Q: We start with a 69-residue minibinder against an SseB N-terminal domain-containing protein from Streptomyces.

Target: MTAESGLSAEQAVRLRVHRSQFRTRLGEFRRRRVLVPYGENGAALTVETHGARWLLAFTDEAALARYARARAEAGRTWRYRAVWGAAVLDAGVSAVAEAGLPCGVLVDAGDGERGMVLPPVVGIVPEAVAVNGPEIGTGTRVVGVLDMDSGAEAG

Starting binder: MDIFDELFNIVLKGLPKDIKKVILKKWKKKVKKWKKKGKISAFHQLLPLFAAVNGYDDSNFLSSIEKKQ

The predicted pose of the binder on its target:
Amino acid sequence: MTAESGLSAEQAVRLRVHRSQFRTRLGEFRRRRVLVPYGENGAALTVETHGARWLLAFTDEAALARYARARAEAGRTWRYRAVWGAAVLDAGVSAVAEAGLPCGVLVDAGDGERGMVLPPVVGIVPEAVAVNGPEIGTGTRVVGVLDMDSGAEAG
Amino acid sequence: MDIFDELFNIVLKGLPKDIKKVILKKWKKKVKKWKKKGKISAFHQLLPLFAAVNGYDDSNFLSSIEKKQ
Repeated sequence: MTAESGLSAEQAVRLRVHRSQFRTRLGEFRRRRVLVPYGENGAALTVETHGARWLLAFTDEAALARYARARAEAGRTWRYRAVWGAAVLDAGVSAVAEAGLPCGVLVDAGDGERGMVLPPVVGIVPEAVAVNGPEIGTGTRVVGVLDMDSGAEAG
Repeated sequence: MDIFDELFNIVLKGLPKDIKKVILKKWKKKVKKWKKKGKISAFHQLLPLFAAVNGYDDSNFLSSIEKKQ
């Protein structure tokens, strides 16, 4: 989908502002410590839905507590590690993806306007574990580049 | 609430309503075309929406979907 197609000049400017703000938030996430809960097996907590996994990261203990309450898991002891957001994206996602499902990061799950979705795509996670990354090794190479402007539209 | 619906809502949050309508209309057409070619998961429907909203490359998503079928 060509995002700016069908927008007025004013709308295109506002979309570019939105996109710049997202890039700022991503950079801030990467350069801060975040809390990653883990289970008794020592593995980072993930949520699996629709064939993908989502590594959970929280900006502070209050955000984690709000998630725990939204899940109705009162009384449960939550263990977590404080890690750099960049390590979550560059190492954490790669480790989870070794199990064979694509893995993204969901920041501040269940927290409305504070949440951020970081899907496993080029520009967010390492190319080796991005769903739209380059084909490597034994995989089937398909011709996705030849139809760069497919004319496909949302809706 | 389904966790997928939460992801979808977060992707769209903060986008002005008029721009959201344009992007969603184009996204729905793309998804409809892909569904004609085979099954696509809710996860694979999220990716092009994220890309359209946030300005990421979407040229290889069709190839990724075809490999999943």

How does the binder sit?

A: All structures and binding outcomes here are computed rather than measured. The binder's first helix lays Ile3, Leu7, Ile10 and Val11 on target strands carrying Trp54, Leu106 and Val117. Its second helix meets the target's Leu7, Gln11 and Leu15. The third extends from the target's His50 to its Phe22 and Arg23, and the fourth reaches its Asn132.

Q: Does the mutant with E6M and N54A gain or lose predicted affinity against the starting design?

A: It is predicted to lose a great deal. Methionine cannot keep the hydrogen bond from binder Glu6 to the target's Gly110 backbone. Binder Ala54 retains its backbone bond to target Arg23, but touches Ile124 instead of Phe22 as the pose shifts. Either mutation could be responsible.

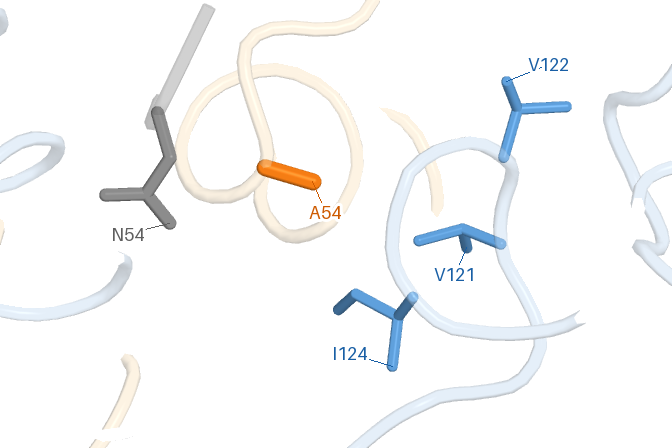
N54A near target Val121, Val122 and Ile124, with the old binder laid onto the new pose (old side chain gray, new orange, target blue). The close-ups each come from a single predicted structure, whose polar contacts are dashed; the text goes by what most predictions agree on, which may be fewer bonds.

Q: Do L7Q, K28R, S63K and S64K together improve or worsen modelled binding?

A: They worsen predicted binding sharply. Binder Leu7 rests against the target's Trp54, Leu106 and Val117, whereas glutamine only grazes Val117 and the neighboring loop, and the binder shifts. A polar amide probably suits this greasy patch poorly. The other mutated positions have little or no target contact.

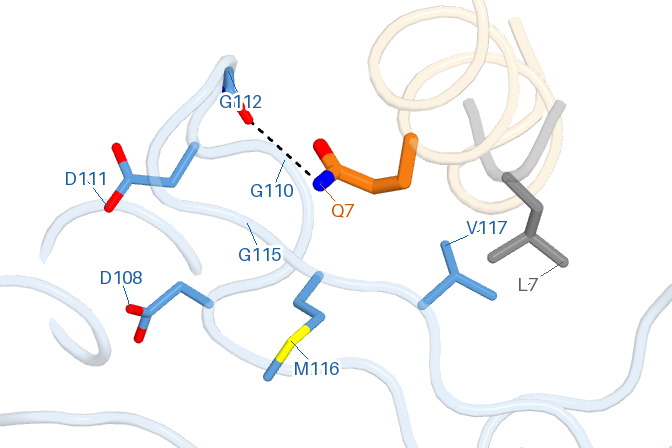
L7Q with target Asp108, Gly110, Asp111, Gly112, Gly115, Met116 and Val117.

Q: Relative to the best design so far, would V22R with K28Q be expected to raise or lower binding?

A: Lower it, the prediction says. Binder Arg22 still meets target Leu7 and adds a hydrogen bond to the Gly6 backbone, but binder Ile19 loses its hold on that leucine. Position 28 stays off the interface. The new bond may not repay the disturbed packing.

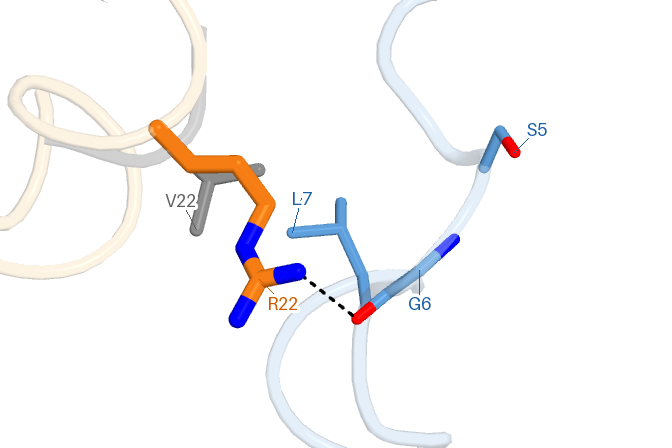
V22R beside target Ser5, Gly6 and Leu7.

Q: Does V11A with K68Q improve computed binding, or is it a liability?

A: It's a predicted liability. Binder Val11 sits against target Val117, which the shorter alanine scarcely reaches. The pose moves, and binder Ile3 and Glu6 lose contacts. Position 68 has no steady partner either way, making position 11 the likelier cause.

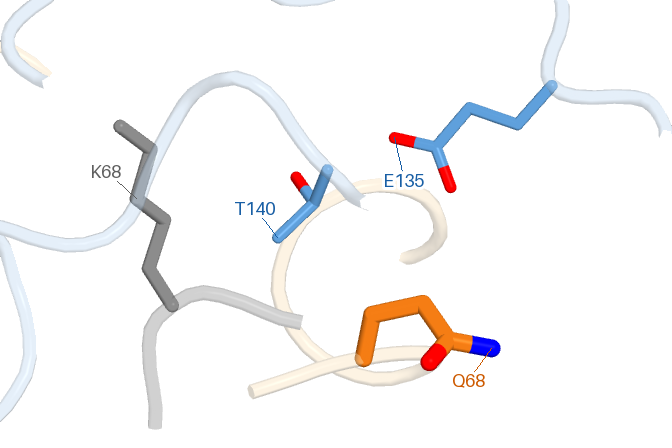
K68Q with target Glu135 and Thr140, the old binder laid onto the new pose.

Q: F4R, L7S, K26L and F43L: keep or toss?

A: Toss; modelled binding is far worse. Binder Arg4 still meets target His50, but Ser7 leaves the hydrophobic patch and Leu26 cannot make lysine's hydrogen bonds to target Ser5. Binder Phe43 spans the target's His50, Ala52, Trp54, Pro102, Pro120 and Val131, of which leucine keeps only His50 and Trp54. The pose shifts, and the blame cannot be divided.

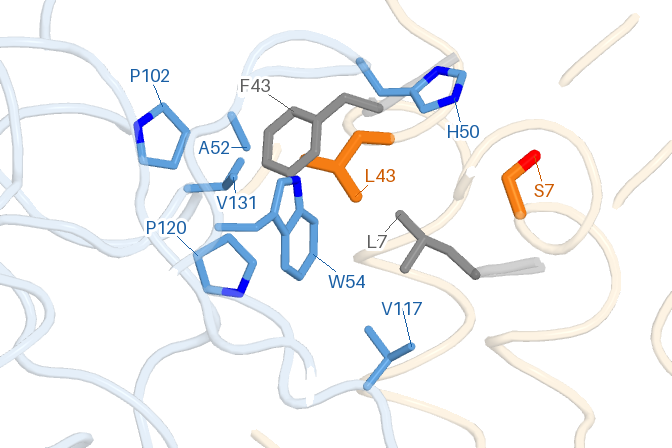
F43L and L7S with target His50, Ala52, Trp54, Pro102, Val117, Pro120 and Val131.

Q: Is the mutant with K28T, K30I, K33Y and G55Q predicted to bind more tightly than the best design so far?

A: No, far less tightly by prediction, with no reliable placement on the target. The replaced lysines have no steady target contact, while binder Gly55 bonds through its backbone to target Arg23. Glycine allows backbone angles that glutamine disfavors, which may matter in this loop, but the cause is unresolved.

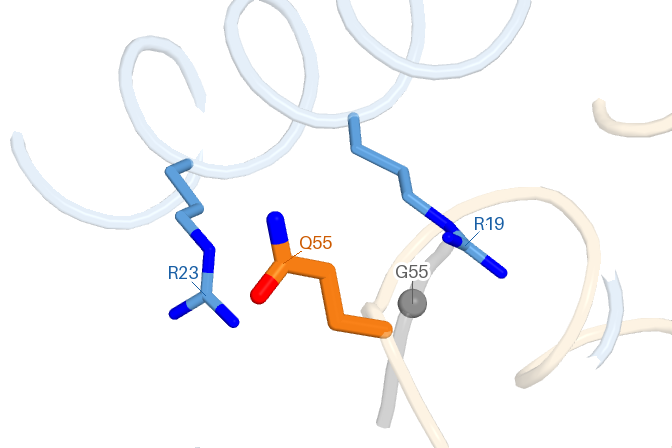
G55Q with target Arg19 and Arg23.

Q: Is computed affinity gained or lost with V22L, K28L, K29S and F50L?

A: Much is lost, the prediction says, and the binder finds no convincing position. In the starting design, binder Val22 touches target Leu7, and binder Phe50 lies among target Phe22, Pro119 and Ile124. Losing that ring is a plausible cost, though there are no trustworthy new contacts to compare.

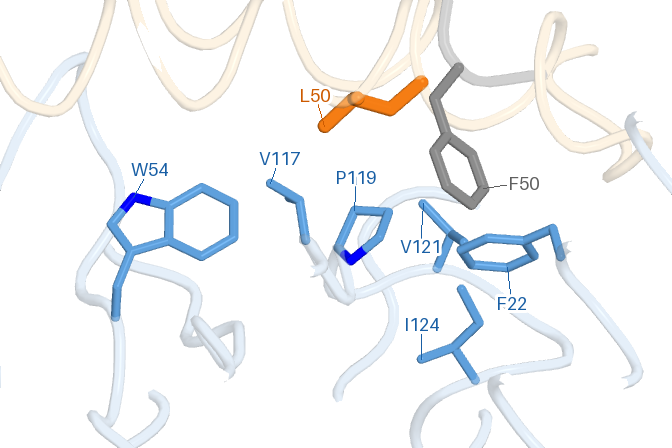
F50L with target Phe22, Trp54, Val117, Pro119, Val121 and Ile124.

Q: Do D2E, I19V, F50L and K67Y improve or worsen predicted binding?

A: They worsen it greatly in the model, and the pose shifts. Binder Val19 keeps target Gln11 and Leu15 but loses Leu7 and Arg14. Binder Leu50 keeps only target Pro119. Positions 2 and 67 are marginal before and after, so the smaller side chains at 19 and 50 probably leave the interface underfilled.

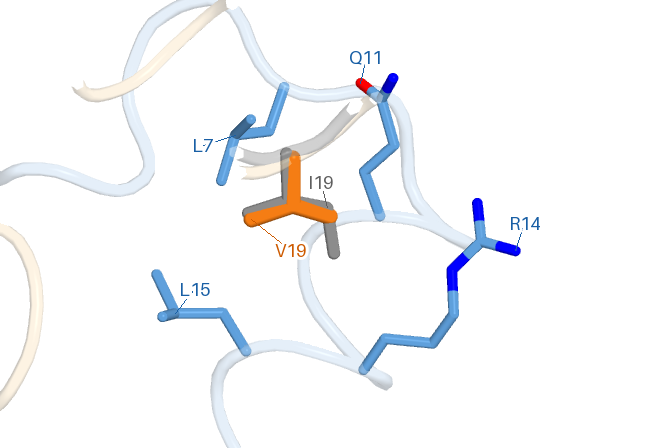
I19V with target Leu7, Gln11, Arg14 and Leu15.

Q: Would H44D with L47I be expected to raise or lower binding?

A: It is expected to raise it, so this mutant becomes the best design so far and both mutations carry forward. Binder Ile47 keeps leucine's contact with target Val131 and adds Val121. Binder Tyr56 also reaches that valine and Asn60 bonds to the target's Asn132 backbone, although some contacts elsewhere lapse. Isoleucine's branching may fit better here, but Asp44, which has no steady target contact, could help indirectly.

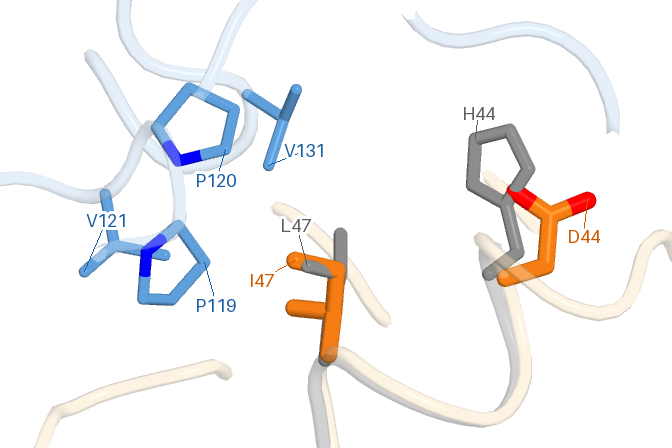
L47I and H44D with target Pro119, Pro120, Val121 and Val131.

Q: Is I3L with A42P an improvement or a liability?

A: Neither; it's predicted to be about neutral, and is not carried forward. Binder Leu3 meets target Val47 and Thr49 instead of Leu106. Binder Pro42 touches target His50 as alanine does, while binder Phe4 loses that contact. It looks like an even exchange of packing.

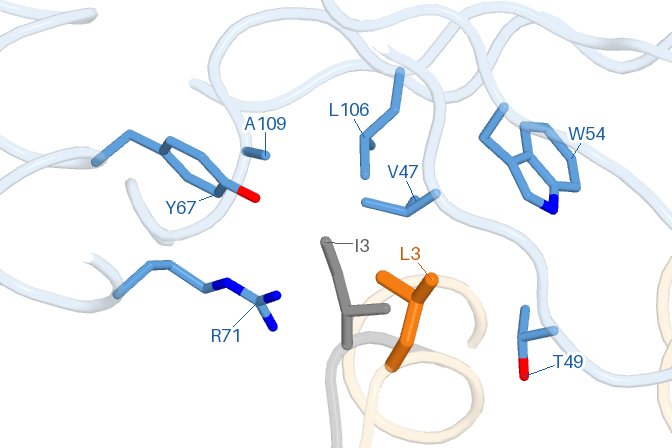
I3L with target Val47, Thr49, Trp54, Tyr67, Arg71, Leu106 and Ala109.

Q: I3F, F4N, L15H and A51Q: keep or toss?

A: Toss; computed binding falls steeply, and no dependable pose emerges. In the best design so far, binder Ile3 touches target Leu106, Phe4 touches Thr49 and His50, Leu15 touches His18, and Ala51 brushes Arg19. Added bulk at 3 or polarity at the others could interfere, but none can be singled out.

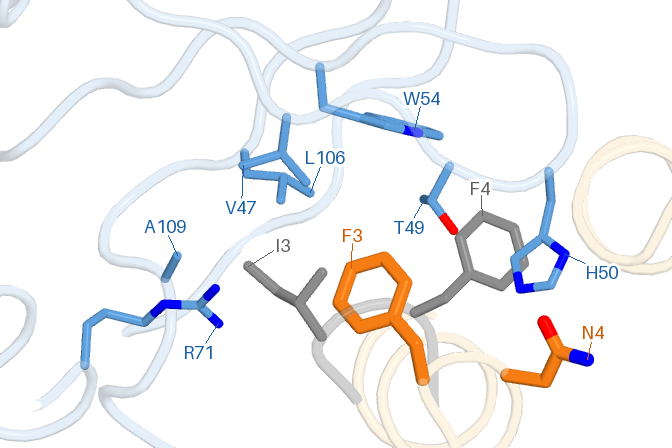
I3F and F4N laid onto the earlier design's pose, with target Val47, Thr49, His50, Trp54, Arg71, Leu106 and Ala109.

Q: With I3K, E6R, L15F and A42M, is the binder predicted to hold more tightly?

A: No, it is expected to hold much less tightly, and its placement is uncertain. Binder Lys3 brings charge to a position facing target Leu106, and Arg6 reverses the charge of the glutamate that bonds to target Gly110. Binder positions 15 and 42 grow bulkier beside target His18 and His50. Any of these might contribute.

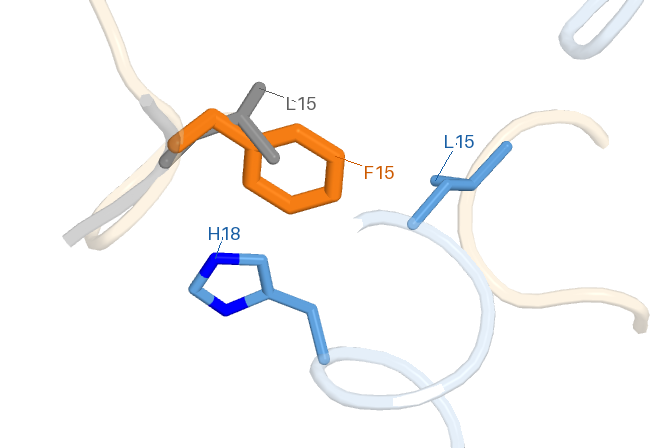
L15F beside the target's Leu15 and His18.

Q: Does the mutant with L7Y and F43S gain or lose modelled affinity?

A: It loses heavily in the prediction. Binder Tyr7 adds hydrogen bonds to the target backbone from Val107 to Ala109, but gives up Trp54. Binder Ser43 bonds to target His50 while abandoning the pocket around Trp54, Pro102 and Pro120. The new polar contacts apparently cannot replace the lost hydrophobic packing.

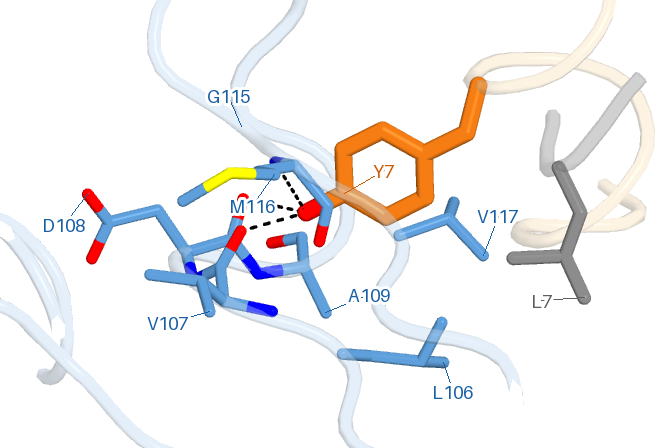
L7Y with target Leu106, Val107, Asp108, Ala109, Gly115, Met116 and Val117.

Q: Does A42M with V53N improve or worsen predicted binding?

A: It worsens it considerably, as modelled, with no credible bound arrangement. Methionine may crowd target His50, where the compact alanine and proline both fit. Asparagine also makes binder position 53 polar where valine leans on target His18. Their effects cannot be separated.

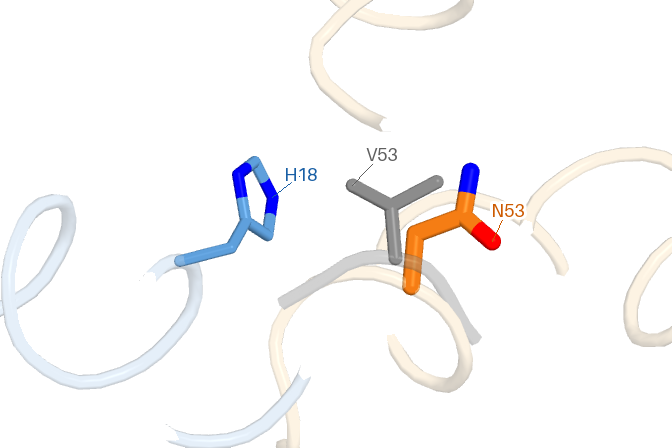
V53N beside target His18.

Q: Would V11L with L15Y be expected to raise or lower binding?

A: Lower it substantially, going by the prediction. Binder Tyr15 keeps target His18 and adds target Leu15, but binder Leu11 loses Val117, and neighboring Ile10 loses target Gly115 and Met116. Since alanine also fails to hold Val117, valine's shape may matter at 11, though tyrosine could share the blame.

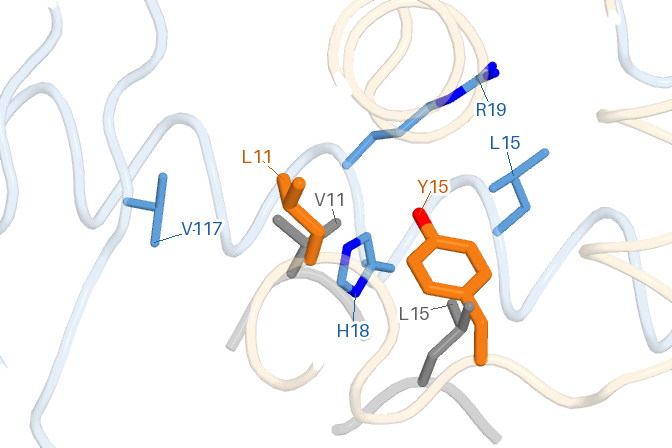
L15Y and V11L with the target's Leu15, His18, Arg19 and Val117.

Q: Do F4I, L7M, N9M and S64K improve computed binding, or are they a liability?

A: They improve predicted binding, and all carry forward. Binder Met7, flexible and nonpolar, preserves leucine's contacts with target Trp54, Leu106 and Val117. Binder Ile4 keeps target His50, leaving Thr49 to binder Ile3. Binder Met9 newly touches target Gly112, and Lys64 bonds to the backbone of target Val131 and Gly133. No mutation gets sole credit, and S64K also appears in the much poorer mutant containing L7Q.

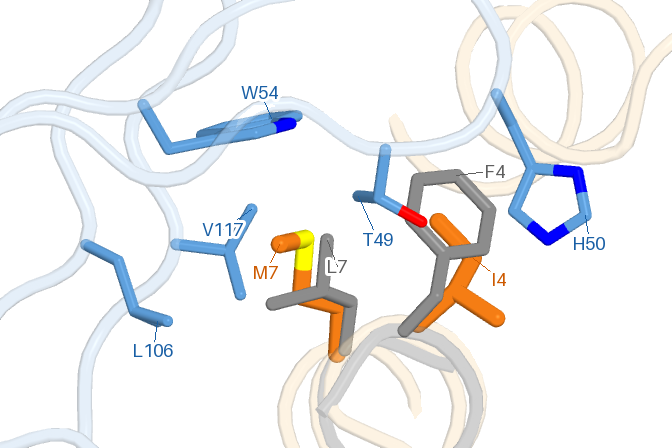
L7M and F4I with target Thr49, His50, Trp54, Leu106 and Val117.

Q: Which design is best overall?

A: That last mutant, which carries F4I, L7M, N9M, H44D, L47I and S64K. It is predicted to bind better than the start, with a confidently modelled interface.

Final binder: MDIIDEMFMIVLKGLPKDIKKVILKKWKKKVKKWKKKGKISAFDQLIPLFAAVNGYDDSNFLSKIEKKQ

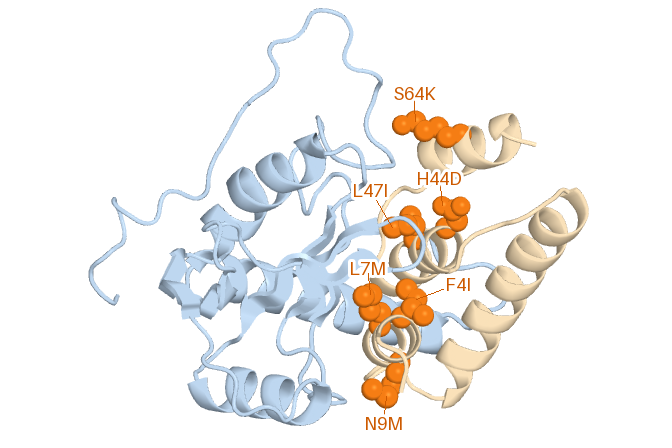
The final complex, with the target pale blue, the binder pale orange and side chains that differ from the start as orange spheres.

Q: What does this target want from a binder?

A: The predictions favor well-fitted hydrophobic packing, though every mutant combines mutations, so each preference is an inference. Against the target's Trp54, Leu106 and Val117, they favor binder leucine or methionine at 7, isoleucine at 10 and valine at 11, with isoleucine or leucine nearby at 3. They favor binder phenylalanine at 43 for the pocket by target Pro120 and at 50 against target Phe22, with isoleucine at 47 on target Val121 and Val131. Binder Ile19 and Val22 cover target Leu7, and a compact residue suits position 42.

Around that core, the best design has hydrogen bonds from binder Glu6 and Lys64 to the target backbone, and from the binder backbone at 52 to 55 to target Arg19 and Arg23. The predictions argue against polar residues at 7, smaller side chains at 19, 43 or 50, bulk at 42, and trading hydrophobic contact for extra hydrogen bonds.